Biochemist: The target is ribosome maturation factor RimP from Chlorobium chlorochromatii: MQDRVERVTRYIDNVMANTEGTRAEGVYVVSVALKGRAGQQKLEVLVDSDKGIAVEQCAWVSRRILEKLEEDDEPLSEEIAIEVSSPGLGTPLQLPRQYYRHLGKLLHVRYRTPEGAEAEIEGYLQEAQLDGVNGGDSADSVIVLKPKVQGKRPRNAQPLENIRLPLSRIIKAVPEAEL

The starting design is a 94-residue minibinder: MKELTKKDKEIIKKLADFLPLLKEIKGIKLKNGSKVTDVILEFDADNKYFIVTVRILQKTKKGKYREFRIIFHIDSPEEVGKQLKRFIKFLKEE

A model of the two together, with the target as the first chain:
Amino acid sequence: MQDRVERVTRYIDNVMANTEGTRAEGVYVVSVALKGRAGQQKLEVLVDSDKGIAVEQCAWVSRRILEKLEEDDEPLSEEIAIEVSSPGLGTPLQLPRQYYRHLGKLLHVRYRTPEGAEAEIEGYLQEAQLDGVNGGDSADSVIVLKPKVQGKRPRNAQPLENIRLPLSRIIKAVPEAEL
Amino acid sequence: MKELTKKDKEIIKKLADFLPLLKEIKGIKLKNGSKVTDVILEFDADNKYFIVTVRILQKTKKGKYREFRIIFHIDSPEEVGKQLKRFIKFLKEE
């Protein structure tokens, strides 16, 4: 079972490596996970894009995964469901790379202060300075948030200052909709 | 009971427009004998976005069937109809 999941993951990686010049250029895998009990398992594939994932990109990738599965002699049992999804608002960001498409957008961030206390902020992502080739080197990566103004403020209140947070101090960052 | 917002009223008006699109997606046959068996539109009240789940029955080389699902999130009601129409076009053309 694990070996088959690894093979399917390689097929998905191959699909993602061949997106240049297609509708799905810039789409990448966030996670691949086998979930559930024997007889009711599903393979969950979460995908995202640097410019924000569009429905046709998700559909394109899904079709190519289906085509790859049809080419091979049963890399997974037919009993295993396959699910390809985009991340929803409300889903915590899993990869540093995901911050780029949230520039200018509202995040709810729980983080640890230098003193070790937990703090929370709702703020607009102003900058994402992600270190490393694949965006996975979070120790040197930093985001900048502009706090969202909450409720009424006195007219003479001072502006809230932007907050600079290393990714290493972020416990959880969740994109939020503004309706 | 709290009164509906302007945004709530816009969503209600658009619901009638979404239903024919969802019905059109259901039953579309894809290449290789696969077909769309269900489509579900959900609204997540806590996070205020729409989720479209599309269930596909994939026909395998051995003549058996596998369930395949596509789930995509749409964060504005103005985009739901547009994205459903684009998805229909994509399914019929590719």
């Amino acid at each position: 079972m694990q070996d088959r999941v690894e093979r399917v993951t390689r097929y998905i990686d191959n699909v993602m490596a061949n997106t240049e010049g297609t509708r799905a250029e810039g789409v990448y895998v966030v996670s691949v996970a086998l979930k559930g009990r024997a007889g009711q398992q599903k393979l969950e594939v979460l995908v995202d894009s640097d410019k924000g994932i569009a429905v046709e990109q998700c559909a394109w990738v899904s079709r190519r995964i289906l085509e790859k599965l049809e080419e091979d002699d049963e890399p997974l049992s037919e009993e295993i469901a396959i699910e390809v999804s985009s991340p929803g608002l409300g889903t915590p960001l899993q990869l540093p790379r995901q911050y780029y498409r949230h520039l200018g957008k509202l995040l709810h961030v729980r983080y640890r202060t230098p003193e070790g206390a937990e703090a929370e902020i709702e703020g607009y992502l102003q900058e994402a300075q992600l270190d490393g080739v694949n965006g996975g080197d979070s120790a040197d990566s930093v985001i900048v948030l502009k706090p969202k103004v909450q409720g009424k403020r006195p007219r003479n209140a001072q502006p809230l200052e932007n907050i600079r947070l290393p990714l290493s101090r972020i416990i959880k960052a969740v994109p939020e909709a503004e309706l | 009971m709290k009164e509906l917002t302007k945004k709530d009223k816009e969503i209600i008006k658009k619901l009638a427009d979404f239903l024919p699109l969802l019905k059109e997606i259901k039953g579309i046959k894809l290449k290789n004998g696969s077909k769309v068996t269900d489509v579900i539109l959900e609204f997540d009240a806590d996070n205020k976005y729409f989720i479209v789940t599309v269930r596909i029955l994939q026909k395998t080389k051995k003549g058996k069937y596998r369930e395949f699902r596509i789930i995509f999130h749409i964060d504005s009601p103005e985009e739901v109809g547009k994205q459903l129409k684009r998805f229909i076009k994509f399914l019929k053309e590719e």

Where do they meet?

Structural biologist: The binder's fourth strand pairs with RimP's Ile82–Ser86 strand. Its second helix rests against target Val55, Glu56 and Ala59, and other residues reach the loop around target Leu89. All structures and changes in binding here are computed, not measured.

Biochemist: Call the best design so far the parent. What do the binder swaps Arg66→Ile and Arg69→Lys do?

Structural biologist: In strand four, Arg66 hydrogen-bonds to the backbone of target Leu76 and Ile80, and Arg69 forms a salt bridge with target Glu83. The mutant scores level with the parent, which stays. Ile66 lies against target Leu66 and Ser77, perhaps offsetting the lost bonds, while Lys69 preserves the bridge.

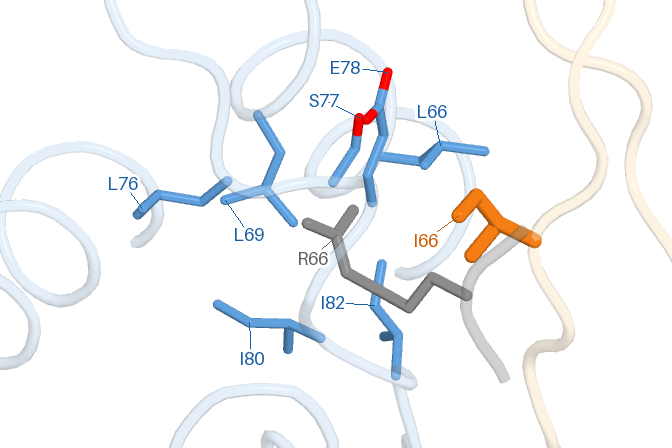
Arg66→Ile near target Leu66, Leu76 and Ile80, with the old side chain gray, the new orange and target residues blue. Each close-up shows one of several predicted models, with close polar atoms joined by dashes; a bond that most other predictions lack is treated as absent in the text.

Biochemist: And Gln58→Arg with Glu67→Met?

Structural biologist: Gln58, in strand three, touches target Leu66; binder Glu67 pairs its backbone with target Ile82. The swaps are predicted to be tolerated, but aren't kept. Arg58 gains salt bridges to RimP's Glu67 and Glu70 while Met67 loses the pairing, so the effects may cancel.

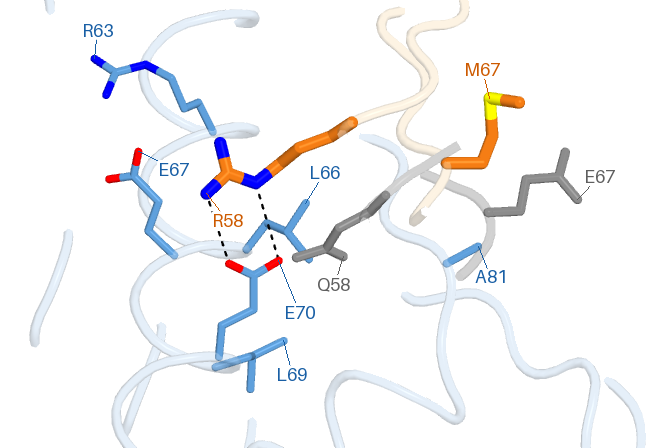
Gln58→Arg and Glu67→Met with target Leu66, Glu67, Glu70 and Ala81.

Biochemist: What about Tyr49→Gln and Asp75→Glu?

Structural biologist: Both touch target Leu89, from strand three and a loop respectively. The modelled interaction gets stronger, and this becomes the parent. Both replacements still meet Leu89, and Gln49 also bonds to its backbone and touches target Gly88. An amide plausibly suits exposed loop backbone, though either swap could be responsible.

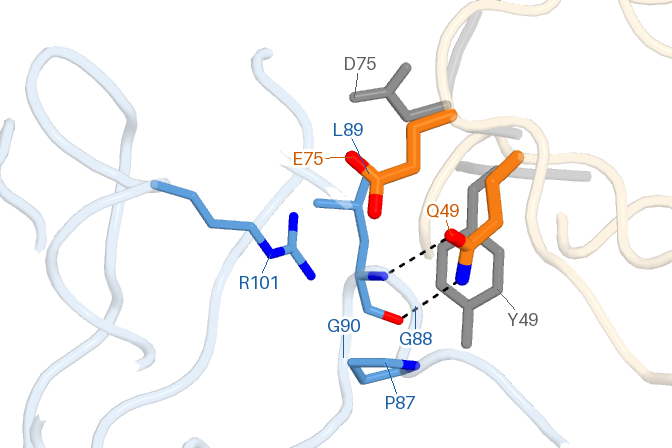
Tyr49→Gln and Asp75→Glu with target Gly88, Leu89 and Arg101.

Biochemist: How does His73→Pro with Arg86→Lys fare?

Structural biologist: His73, in strand four, hydrogen-bonds to target Ser86; Arg86, in helix two, pairs with the charge of target Glu56. Predicted binding hardly moves, so the parent stands. Pro73 and Lys86 touch the same partners without those polar bonds, suggesting that the bonds contribute little.

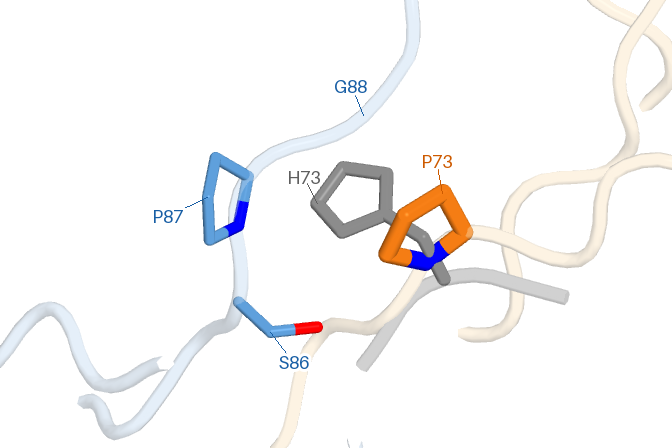
His73→Pro beside target Ser86, Pro87 and Gly88.

Biochemist: And Gln49→His with Phe68→Trp?

Structural biologist: Gln49 bonds to the target's Leu89 backbone, while Phe68, in strand four, nestles among target Ile65, Leu66, Leu69, Ile82 and Val84. This mutant is predicted to bind more weakly and is dropped. His49 loses the bond. Trp68 gains one to target Ser62 but leaves Ile65, Leu69 and Val84. The larger ring may fit this hydrophobic patch poorly, though the swaps aren't separated.

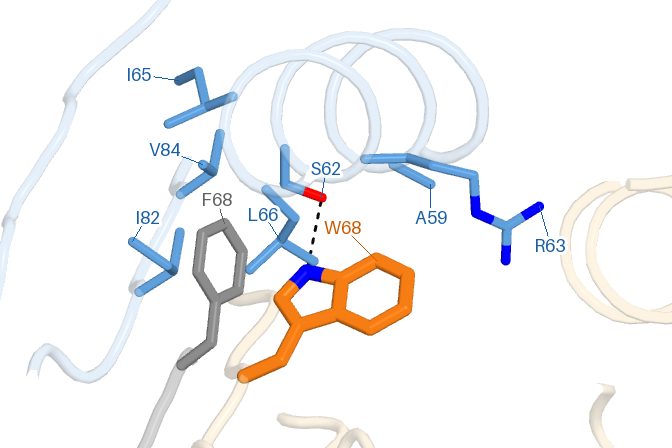
Phe68→Trp among target Ser62, Ile65, Leu66, Ile82 and Val84.

Biochemist: What happens with Lys61→Arg and Ile71→Phe?

Structural biologist: Loop residue Lys61 forms a salt bridge with target Asp73, and Ile71, in strand four, lies over target Glu83 and Ser85. The mutant roughly ties with the parent and isn't adopted. The binder shifts, and Arg61 meets target Glu70 and Glu71 instead. Phe71 keeps the same neighbours and backbone pairing, which probably matters more than side-chain size here.

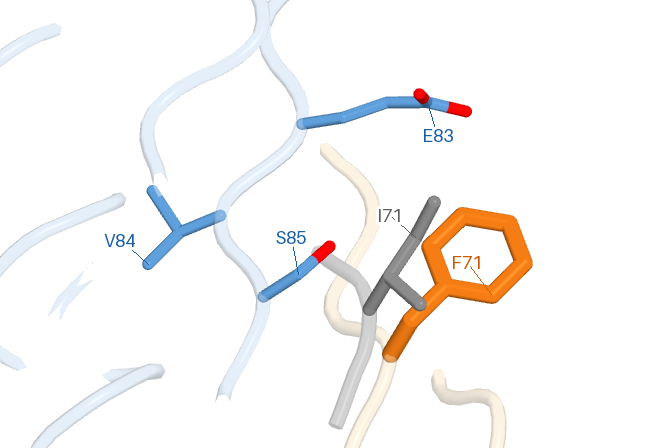
Ile71→Phe beside target Glu83, Val84 and Ser85.

Biochemist: Lys48→Tyr with Leu91→Gln?

Structural biologist: Lys48, in strand three, rests on target Leu179; Leu91, in helix two, only grazes target Ala59 and Arg63. Both together are predicted to be tolerated, leaving the parent in place. Tyr48 still meets Leu179, and Gln91 hydrogen-bonds to Arg63, perhaps gaining little over bonding to water.

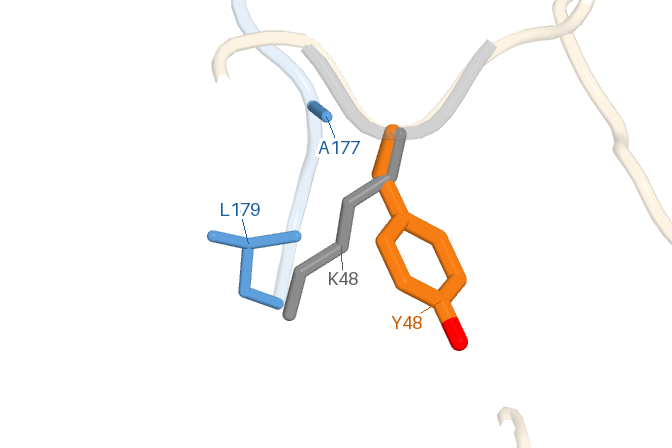
Lys48→Tyr near target Ala177 and Leu179.

Biochemist: What of Gln58→Phe and Glu94→Asp?

Structural biologist: In this parent, Gln58 bonds to the backbone of target Leu66, and terminal Glu94 sits near the like-charged target Glu67. The modelled interaction is about as strong, so neither is kept. Phe58 covers target Leu66 and Glu70, and Asp94 bridges to target Arg63; contacts lost elsewhere may balance these.

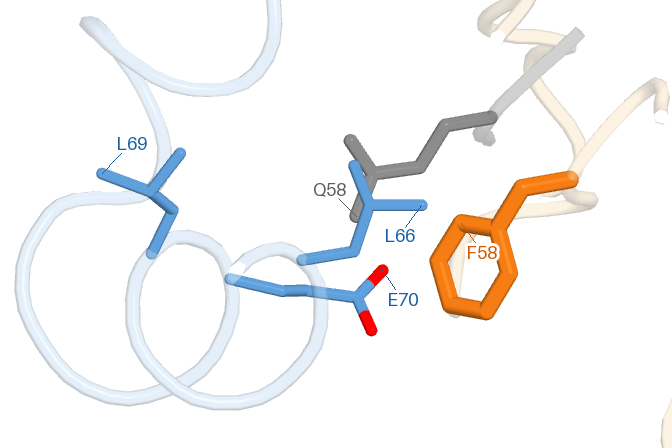
Gln58→Phe beside target Leu66, Leu69 and Glu70.

Biochemist: And Leu30→Glu with Glu67→Asp?

Structural biologist: Leu30, in strand one, just brushes target Arg63 and Leu66. Binder Glu67 touches target Ala81 and pairs with Ile82. The mutant scores slightly above the parent and replaces it. Glu30 forms a salt bridge with Arg63, whereas Asp67 has no lasting contact. The charge pairing is the likelier explanation, but isn't isolated.

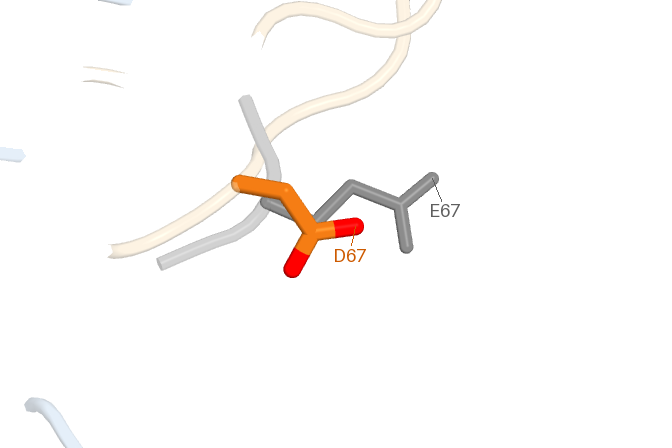
Glu67→Asp, with the old binder overlaid on the new pose and no target residue close enough to draw.

Biochemist: How about Gln49→Glu and Phe90→Tyr?

Structural biologist: Gln49 holds the target's Leu89 backbone; Phe90, in helix two, leans on target Arg23, Glu56 and Ala59. Predicted binding is essentially unchanged, and so the parent stays. Glu49 retains the backbone bond, apparently standing in for glutamine. Tyr90 adds a hydrogen bond to target Arg63 without evident benefit.

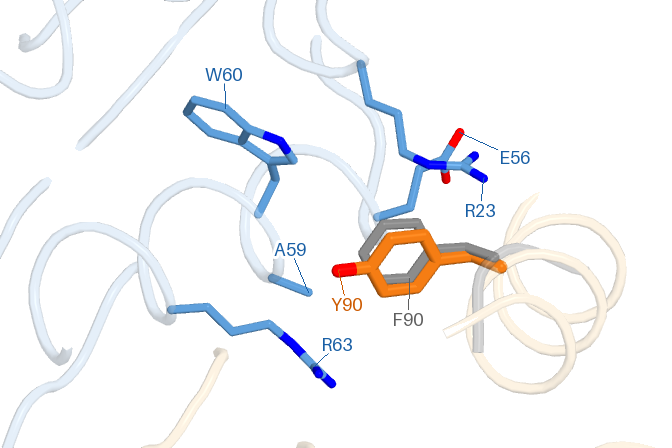
Phe90→Tyr among target Arg23, Glu56, Ala59 and Arg63.

Biochemist: What do Asn32→Asp and Phe72→Val do?

Structural biologist: Loop residue Asn32 scarcely reaches target Arg63. Phe72, in strand four, contacts target Ile53, Ala54, Val55, Cys58 and Ser86. The pair is predicted to be slightly advantageous and is carried forward. Asp32 has no stable partner, and Val72 keeps only Val55 and Cys58, but neighbouring binder residues gain contacts along RimP's strand. A smaller, strand-favoring side chain may let the strands settle together, though Asp32 could contribute.

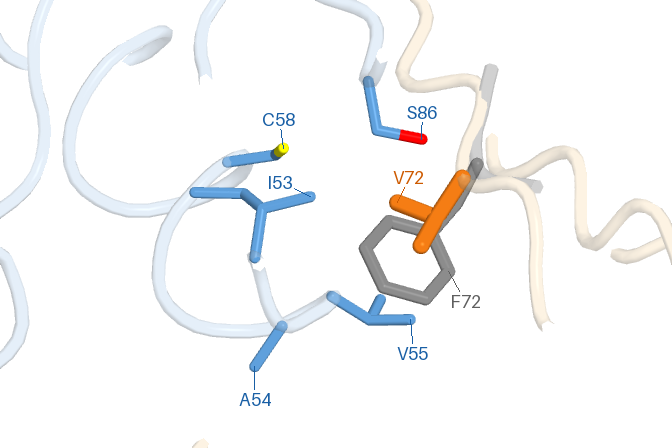
Phe72→Val near target Ile53, Val55, Cys58 and Ser86.

Biochemist: Asp67→Lys with Arg69→Lys?

Structural biologist: Asp67 has no regular partner, while Arg69 bridges to target Glu83 near the like-charged target Lys42. The mutant scores alongside the parent, which is retained. Lys67 only skims target Ile82; Lys69 keeps the bridge and backbone pairing. Either positive side chain seems to serve at 69.

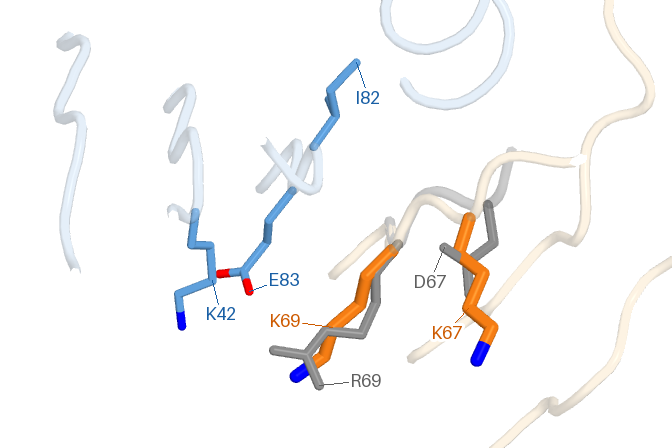
Arg69→Lys and Asp67→Lys with target Lys42, Ile82 and Glu83.

Biochemist: And Arg86→Asn with Phe90→Tyr?

Structural biologist: Arg86 bridges to target Glu56, and Phe90 touches target Arg23, Glu56, Ala59 and Trp60. The swaps are predicted to be neutral and aren't kept. Asn86 loses the bridge; Tyr90 trades Trp60 for a bond to target Arg63. As with Lys86, the bridge looks dispensable, although compensation is possible.

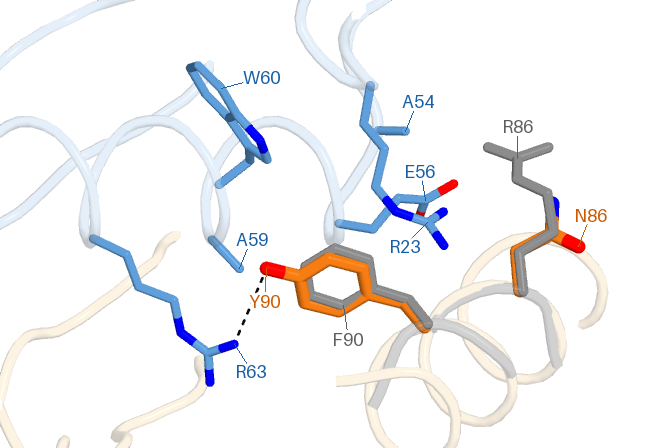
Phe90→Tyr and Arg86→Asn with target Glu56, Trp60 and Arg63.

Biochemist: What about Glu30→Tyr and Ile71→Val?

Structural biologist: Glu30 pairs with target Arg63, and Ile71 covers target Glu83 and Ser85. Modelled binding holds steady, and the parent remains. Val71 preserves those contacts. Tyr30 lies against Arg63 while binder Asp32 takes over the salt bridge, which may cushion the loss of Glu30.

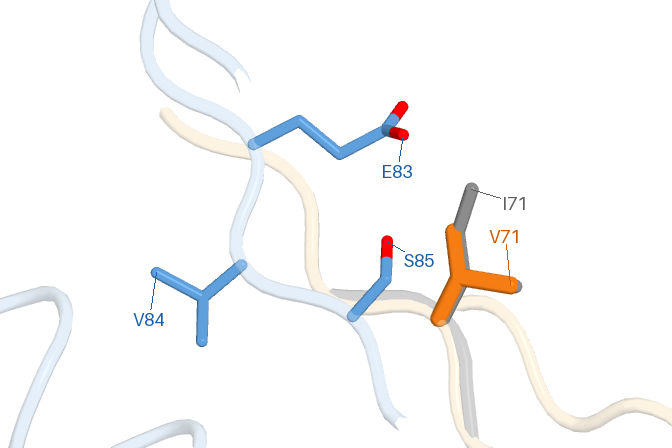
Ile71→Val beside target Glu83, Val84 and Ser85.

Biochemist: Which design comes out best overall?

Structural biologist: The one carrying Leu30→Glu, Asn32→Asp, Tyr49→Gln, Glu67→Asp, Phe72→Val and Asp75→Glu. It scores far above the start, with a confidently predicted interface: MKELTKKDKEIIKKLADFLPLLKEIKGIKEKDGSKVTDVILEFDADNKQFIVTVRILQKTKKGKYRDFRIIVHIESPEEVGKQLKRFIKFLKEE

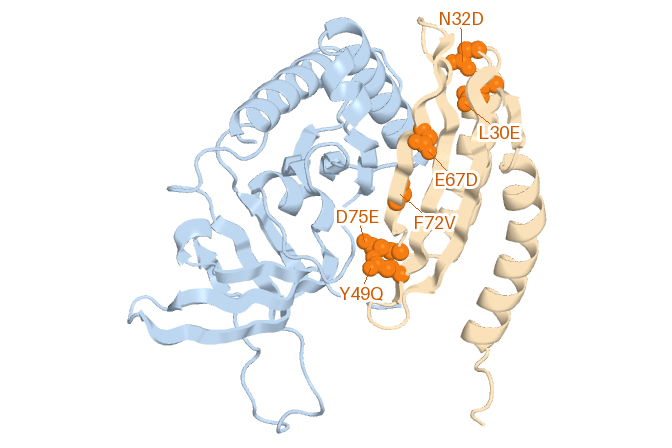
The final complex, with RimP pale blue, the binder pale orange and side chains that differ from the start as orange spheres.

Biochemist: So what does RimP want from a binder?

Structural biologist: The predictions favor a strand whose backbone, at binder positions 69, 71 and 73, pairs with target Ile82, Val84 and Ser86. Along it, they favor phenylalanine at 68 against the hydrophobic patch, a positive charge at 69 facing target Glu83, and compact valine at 72. Position 71 accepts hydrophobic side chains of various sizes.

Around that strand, they favor glutamine or glutamate at 49 to bond with the target's Leu89 backbone, an acid near target Arg63, and aromatic rings at 87 and 90 against the target helix. Binder Glu75 also reaches target Arg101 and Lys105 in the final model.

The combination to avoid is tryptophan at 68 with histidine at 49, and extra polar contacts often bring no predicted gain. Because the swaps came in pairs, each single-position preference remains an inference.